Client: The target is a dodecin domain-containing protein from Roseobacteraceae.

Target sequence: MSMLKVIEVLAESDKSFDDAAQNAVTQASASVRNVKSVYIKEMNAAVENGRITSYRVNAKVSFLLDNQSAG

Starting nanobody: QVQLQESGGGLVQAGGSLRLSCAASGRTSSLKAMGWFRQAPGKEREFVAAITLRHGFTYDADSVKGRFAISRDNAKNTVYLQMNSLKPEDTAVYYCAASRSLFGYLEEEYYDYWGQGTQVTVSS

Predicted starting complex, target first:
Amino acid sequence: MSMLKVIEVLAESDKSFDDAAQNAVTQASASVRNVKSVYIKEMNAAVENGRITSYRVNAKVSFLLDNQSAG
Amino acid sequence: QVQLQESGGGLVQAGGSLRLSCAASGRTSSLKAMGWFRQAPGKEREFVAAITLRHGFTYDADSVKGRFAISRDNAKNTVYLQMNSLKPEDTAVYYCAASRSLFGYLEEEYYDYWGQGTQVTVSS
């Protein structure tokens, strides 16, 4: 049985919300092992002249800890 | 390798406003986020607000949402915390923090660099 931990990540993209979500996973994977899921809390985008110019997600990323992963 | 210096703290009456500043110096090009935490006497340090340095997206803790606003000035490597409608409960030492990652932006253990803190005291 593994313990599931959740950490929040801000992620950004110039391309799309899908890319921003992938960037959240990518950032999490550089920091922890065993990333299992991403939950998108919020999606926001910047708009200029009627066009979306950048994308942000606030995401909760889940990952599995073993009982001794802190050491 | 990165130094953070807060300023702008002080004594203010309830309902008043203050603006905190945090100047970053050193190898700042690696930073992806800056934020503010606070610690009241006898309590644990808590998250207040964060901003992404590339796009300027912000996130505020629920306890300060609508009253505080984080912003930045990239030309000076400085972030600000505008604090309006201050309450006695906002009395704390406010710390600027910076991180090389957007992972764990609500958690103090994921911030790499810290300032010395500035006291904010809100009187009734």

Consultant: Every structure and binding effect here is a computed estimate, not a measurement.

Client: Numbering sequentially, the first candidate mutates the nanobody's threonine 52 to phenylalanine, tyrosine 105 to asparagine, leucine 106 to tryptophan and tyrosine 110 to arginine. The starting design has no reliable placement on the target. True or false: this outperforms it.

Consultant: False, it is predicted to underperform. Neither docks convincingly, so contacts can't explain why.

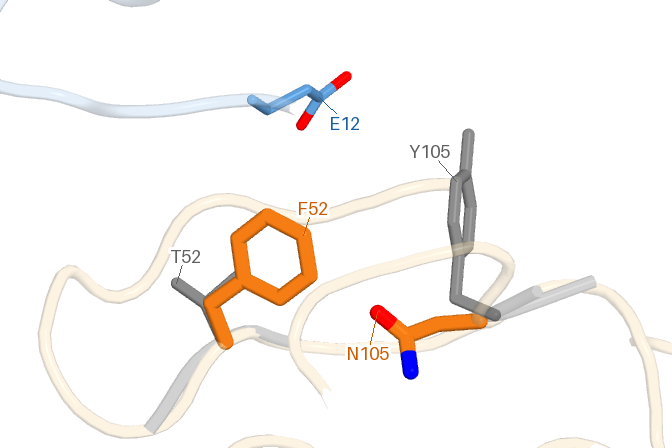
Tyrosine 105 to asparagine and threonine 52 to phenylalanine with target Glu12, the old binder overlaid on the new pose; old side chains are gray, new ones orange, target residues blue. Throughout, dashed lines are the polar contacts of just the one model drawn; only those that persist from model to model count as bonds in the text.

Client: Also from the start: histidine 55 to lysine, serine 99 to isoleucine, serine 101 to asparagine and tyrosine 105 to phenylalanine. Keep or toss?

Consultant: Keep; predicted binding improves greatly, making this the current lead. Lys55 forms a salt bridge with target Asp14, Asn101 hydrogen-bonds to target Ser31, and Phe105 lies against the target's strand at Glu8, Val9 and Leu10. Ile99 makes no consistent contact. No single mutation can take the credit.

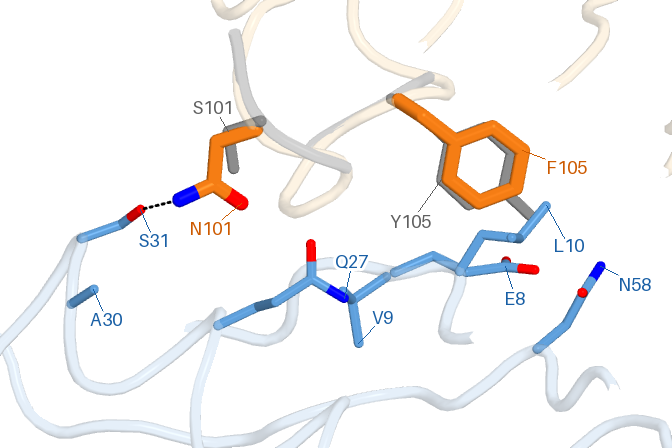
Tyrosine 105 to phenylalanine and serine 101 to asparagine, with target Glu8, Val9, Leu10 and Ser31.

Client: Would leucine 102 to proline, phenylalanine 103 to leucine, phenylalanine 105 to tyrosine and leucine 106 to asparagine help? These CDR3 residues cover target Ile7 through Leu10, and Leu102 pairs backbones with Leu10.

Consultant: Probably not; it looks far worse, with no dependable pose. Proline lacks a backbone NH, which might disrupt that pairing, though any of the four could contribute.

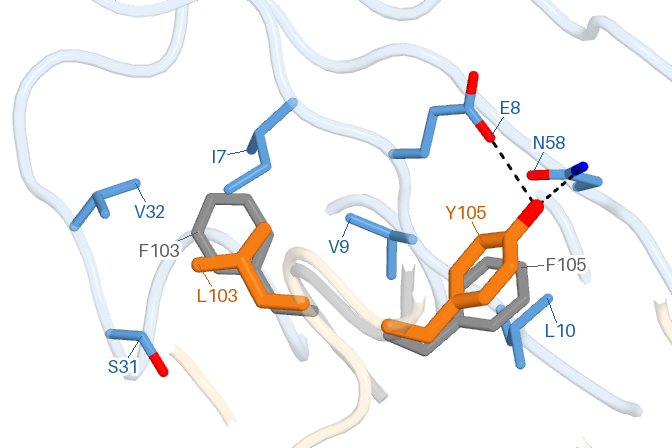
Phenylalanine 103 to leucine and phenylalanine 105 to tyrosine, with target Ile7 through Leu10.

Client: Try threonine 52 to aspartate, phenylalanine 57 to lysine, asparagine 101 to histidine and glutamate 109 to alanine. Thr52 and Phe57 touch target Glu12, Asn101 bonds to Ser31, and Glu109 has no stable partner. Better or worse?

Consultant: Far worse in the prediction, and no longer convincingly docked. Aspartate beside target Glu12 may cause charge repulsion.

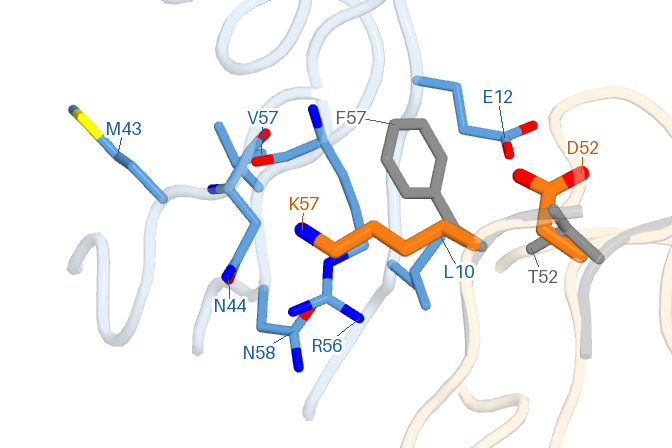
Phenylalanine 57 to lysine and threonine 52 to aspartate, overlaid on the earlier pose, with target Leu10, Glu12 and Arg56.

Client: What happens to affinity with phenylalanine 103 to tyrosine? The ring nestles among target Ile7, Val9, Ala28, Ser31, Val32, Val61 and Phe63.

Consultant: Predicted affinity falls sharply, and the placement becomes uncertain. This mostly hydrophobic pocket between strands and helix probably accommodates a hydroxyl poorly.

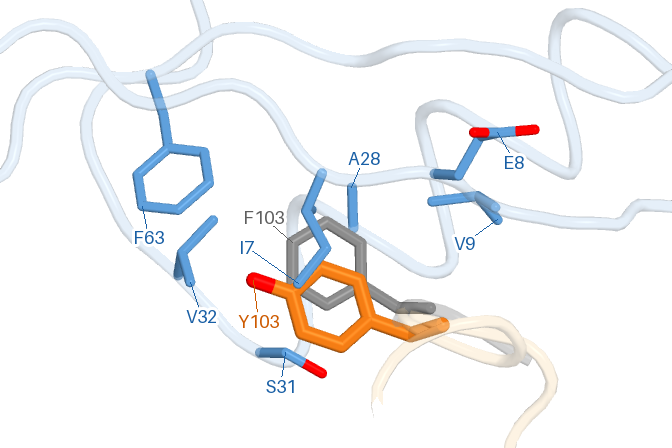
Phenylalanine 103 to tyrosine, with target Ile7, Val9, Val32 and Phe63.

Client: In CDR2, Phe57 touches target Glu12, Ser54, Tyr55 and Arg56. If I drop phenylalanine 57 to tryptophan, do I miss a better binder?

Consultant: Yes, it is predicted to bind better and becomes the current lead. The larger ring also reaches target Asn44, Ala45 and Ala46, likely covering more strand surface.

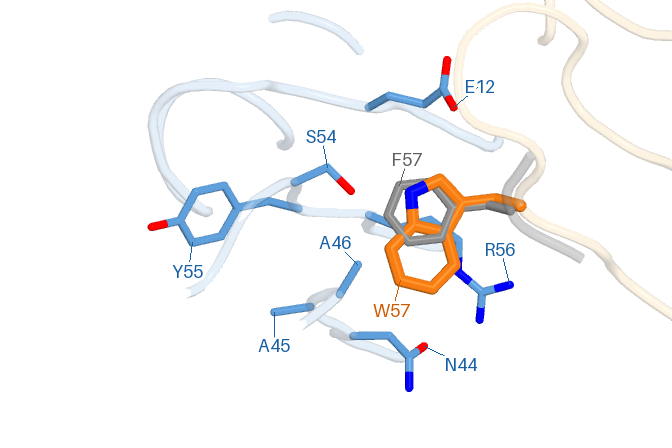
Phenylalanine 57 to tryptophan, with target Asn44, Ala45, Ala46 and Tyr55.

Client: Tyr110 only grazes target Ile7. True or false: tyrosine 110 to threonine beats the current lead.

Consultant: False, it is expected to bind worse. Threonine makes no lasting contact, but so small a loss hardly explains the result.

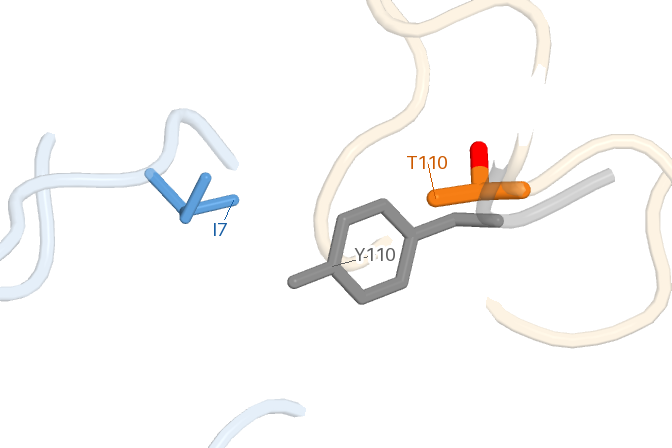
Tyrosine 110 to threonine, with target Ile7.

Client: Next are threonine 52 to valine, tyrosine 59 to glycine, asparagine 101 to threonine and tyrosine 110 to valine. The first three hydrogen-bond to the target: Thr52 to Glu12, Tyr59 to Lys41, Asn101 to Gln27 and Ser31. Keep or toss?

Consultant: Toss; predicted binding worsens greatly, without a reliable pose. Disturbing contacts in both loops at once may be too much.

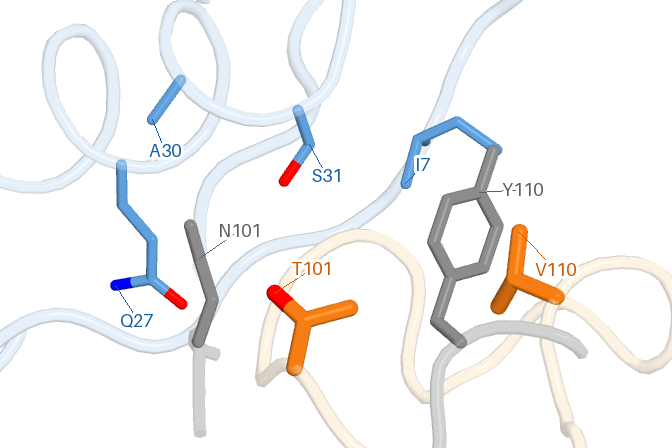
Asparagine 101 to threonine and tyrosine 110 to valine, with target Ile7, Gln27 and Ser31.

Client: Would glycine 56 to aspartate, threonine 58 to serine, phenylalanine 105 to valine and glutamate 107 to leucine help? Phe105 spans target Glu8 to Leu10, Thr58's backbone bonds to Arg56, and Gly56 and Glu107 brush Glu12 and Ile7, respectively.

Consultant: Probably not; it looks far worse. Leu107 rests on target Ile7, but Val105 reaches only Leu10, Ser58 loses the bond, and Trp57 leaves Asn44 through Ala46. Reduced strand coverage is a plausible cause.

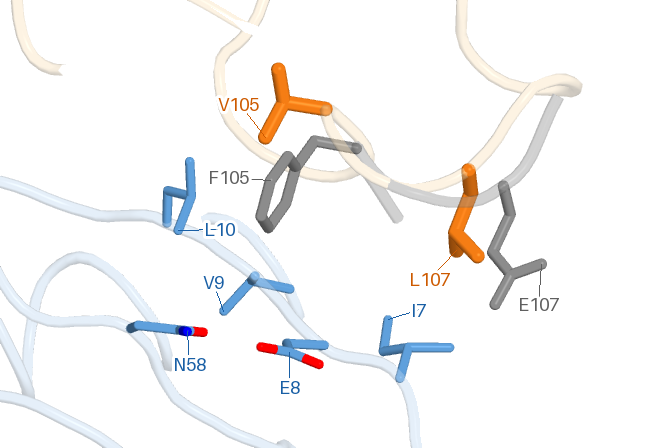
Phenylalanine 105 to valine and glutamate 107 to leucine, with target Ile7 through Leu10.

Client: Leu106 leans on target Glu8. Is leucine 106 to asparagine better or worse?

Consultant: Worse, as modelled. Asparagine scarcely reaches Glu8, and a new salt bridge from binder Glu109 to target Lys5 apparently doesn't compensate.

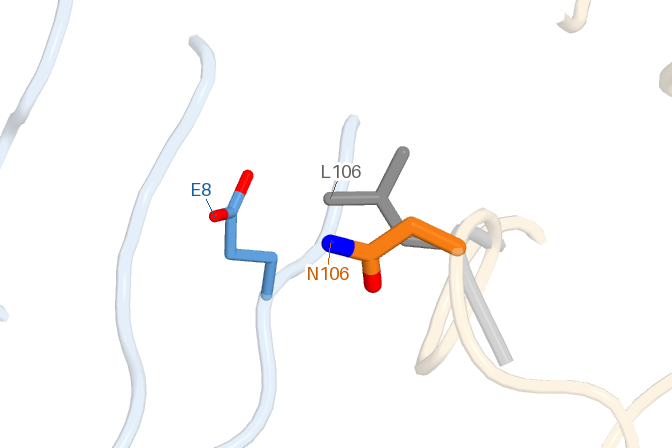
Leucine 106 to asparagine, with target Glu8.

Client: With Trp57 in place, Phe103 fills the same target pocket. What does phenylalanine 103 to tyrosine do to affinity now?

Consultant: Predicted affinity drops steeply, with no trustworthy pose, again suggesting the hydroxyl is unwelcome.

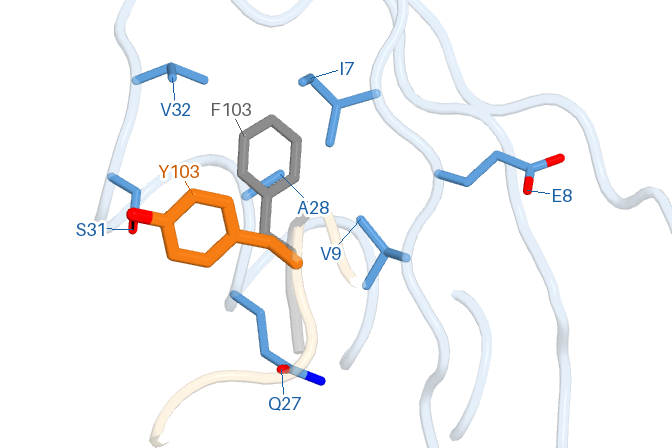
Phenylalanine 103 to tyrosine, with target Ile7, Val9, Ala28 and Val32.

Client: Back at the contact with target Glu8, would skipping leucine 106 to histidine cost me a better binder?

Consultant: No, predicted binding declines greatly. Histidine still lies against Glu8, so contacts don't explain it. Both polar replacements fare badly, hinting that a nonpolar side chain suits this spot.

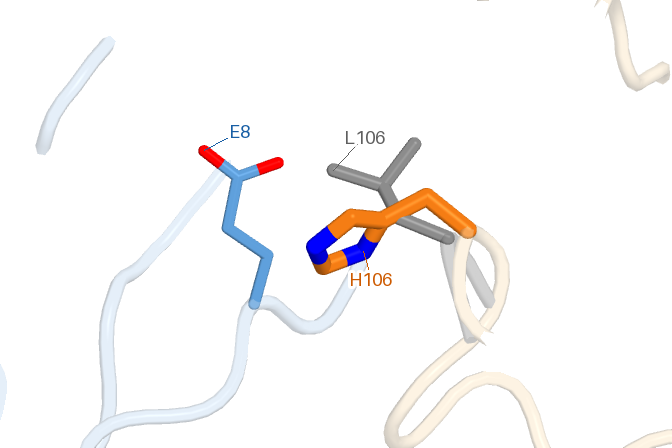
Leucine 106 to histidine, with target Glu8.

Client: Thr52 touches and hydrogen-bonds to target Glu12. True or false: threonine 52 to leucine outperforms the current lead.

Consultant: True in the prediction, and it becomes the current lead. Leucine keeps the contact without the bond. Binder Arg54 now packs against Glu12 while Lys55 and Trp57 leave it, and Tyr59 trades its bond to target Lys41 for contact with Leu10. The loop may simply fit better this way.

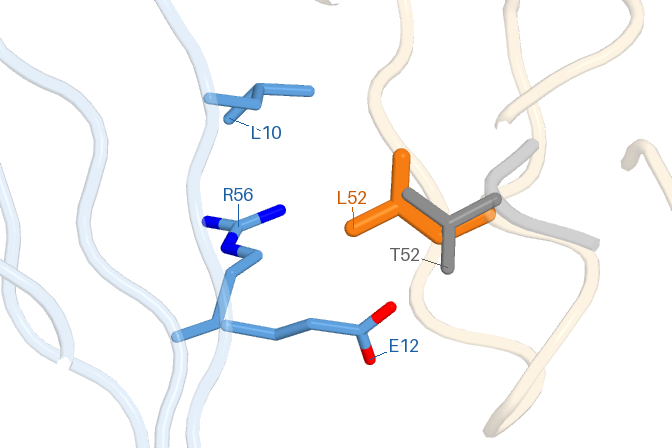
Threonine 52 to leucine, with target Leu10, Glu12 and Arg56.

Client: Consider lysine 55 to tyrosine, tryptophan 57 to phenylalanine, phenylalanine 103 to tyrosine and phenylalanine 105 to tyrosine. Lys55 pairs with target Asp14, and the rings cover its strands and pocket. Keep or toss?

Consultant: Toss; expected binding is far weaker, and the docking uncertain. The set removes a salt bridge and includes Tyr103, already damaging alone.

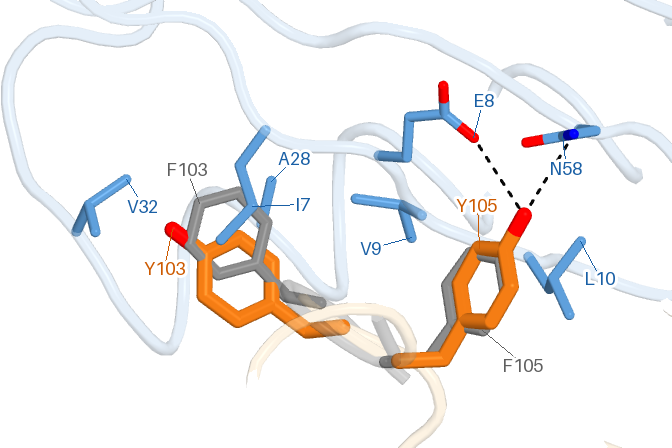
Phenylalanines 103 and 105 to tyrosine, with target Ile7 through Leu10 and Val32.

Client: Would glycine 56 to asparagine, tryptophan 57 to phenylalanine, phenylalanine 105 to tyrosine and glutamate 107 to alanine improve it? Both rings lie on target strands; the other two contribute little contact.

Consultant: Probably not; it looks far worse, lacking a credible pose. Shrinking Trp57 undoes an earlier gain, though the others may share the blame.

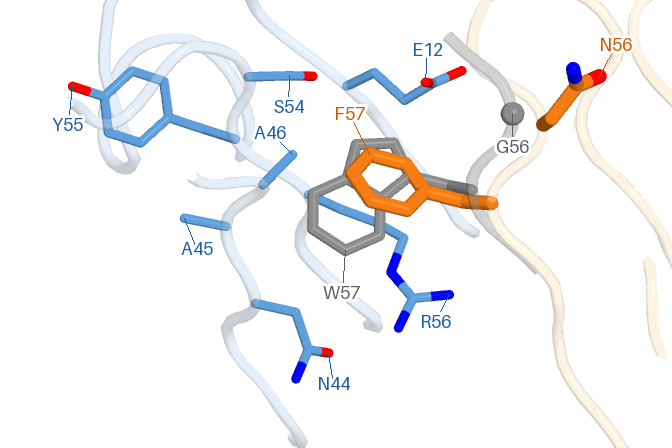
Tryptophan 57 to phenylalanine and glycine 56 to asparagine, with target Asn44 through Ala46 and Tyr55.

Client: Take arginine 54 to asparagine, threonine 58 to tyrosine, asparagine 101 to aspartate and leucine 102 to tryptophan. Arg54 forms salt bridges with target Glu12 and Asp14, Thr58 bonds to Arg56, and Asn101 and Leu102 bond to Gln27. Better or worse?

Consultant: Far worse, as computed, with no settled placement. Losing a positive charge at the acidic patch is one possible reason.

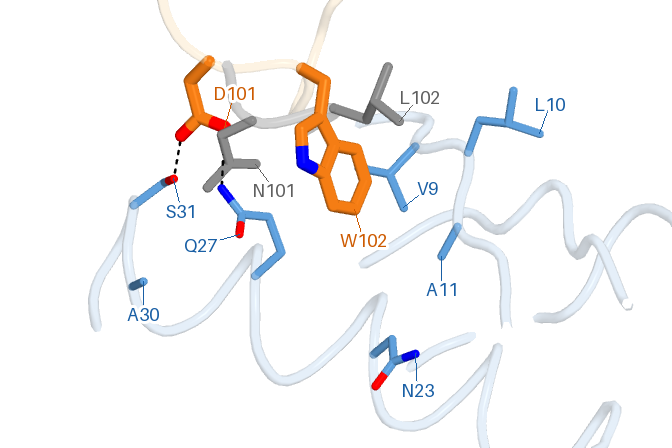
Leucine 102 to tryptophan and asparagine 101 to aspartate, with target Leu10, Gln27 and Ser31.

Client: With Leu52 in place, Phe103's pocket contacts are unchanged. What happens to affinity with phenylalanine 103 to tyrosine here?

Consultant: Predicted affinity falls sharply. Tyrosine occupies the pocket this time but loses target Val61, consistent with a poorly tolerated hydroxyl.

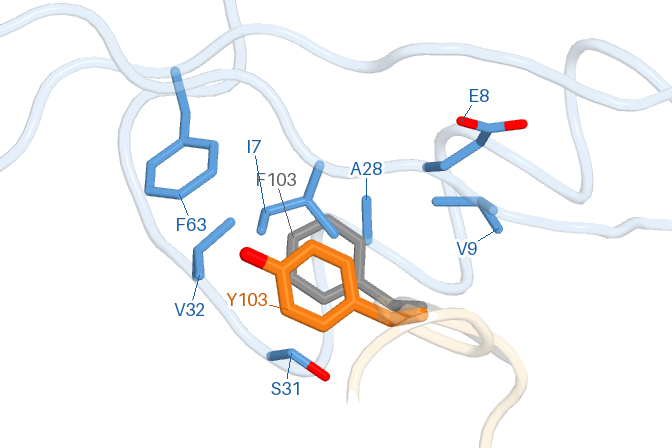
Phenylalanine 103 to tyrosine, with target Ile7, Val9, Val32 and Phe63.

Client: Which design comes out best?

Consultant: The one carrying Leu52, Lys55, Trp57, Ile99, Asn101 and Phe105, confidently docked and predicted to bind far better than the start.

Its sequence: QVQLQESGGGLVQAGGSLRLSCAASGRTSSLKAMGWFRQAPGKEREFVAAILLRKGWTYDADSVKGRFAISRDNAKNTVYLQMNSLKPEDTAVYYCAAIRNLFGFLEEEYYDYWGQGTQVTVSS

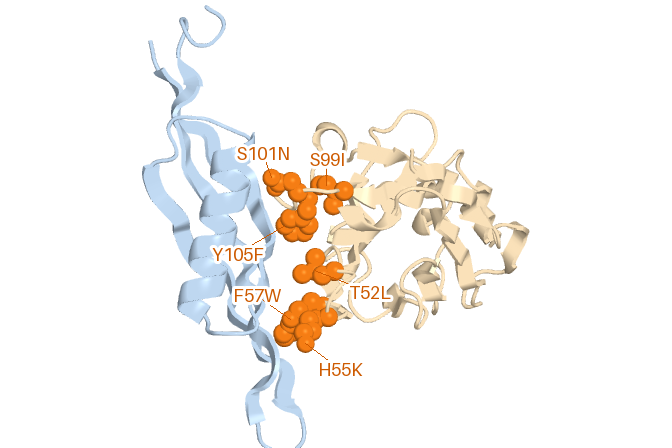
The whole final complex, target pale blue and binder pale orange, with side chains that differ from the start as orange spheres.

Client: So what does this target want?

Consultant: The predictions favor binder Phe103 in the hydrophobic pocket, Trp57 across the strands, Leu52 against target Glu12 and Leu106 against Glu8. They also support, without testing each alone, Phe105 along target Glu8 to Leu10, positive Arg54 and Lys55 at the acidic Glu12 and Asp14 patch, and Asn101 bonding to the helix. Backbone bonds from binder Thr58, Leu102 and Gly104 complete the interface. The predictions disfavor a hydroxyl at 103, polar replacements at 106, and trimming Tyr110 to threonine.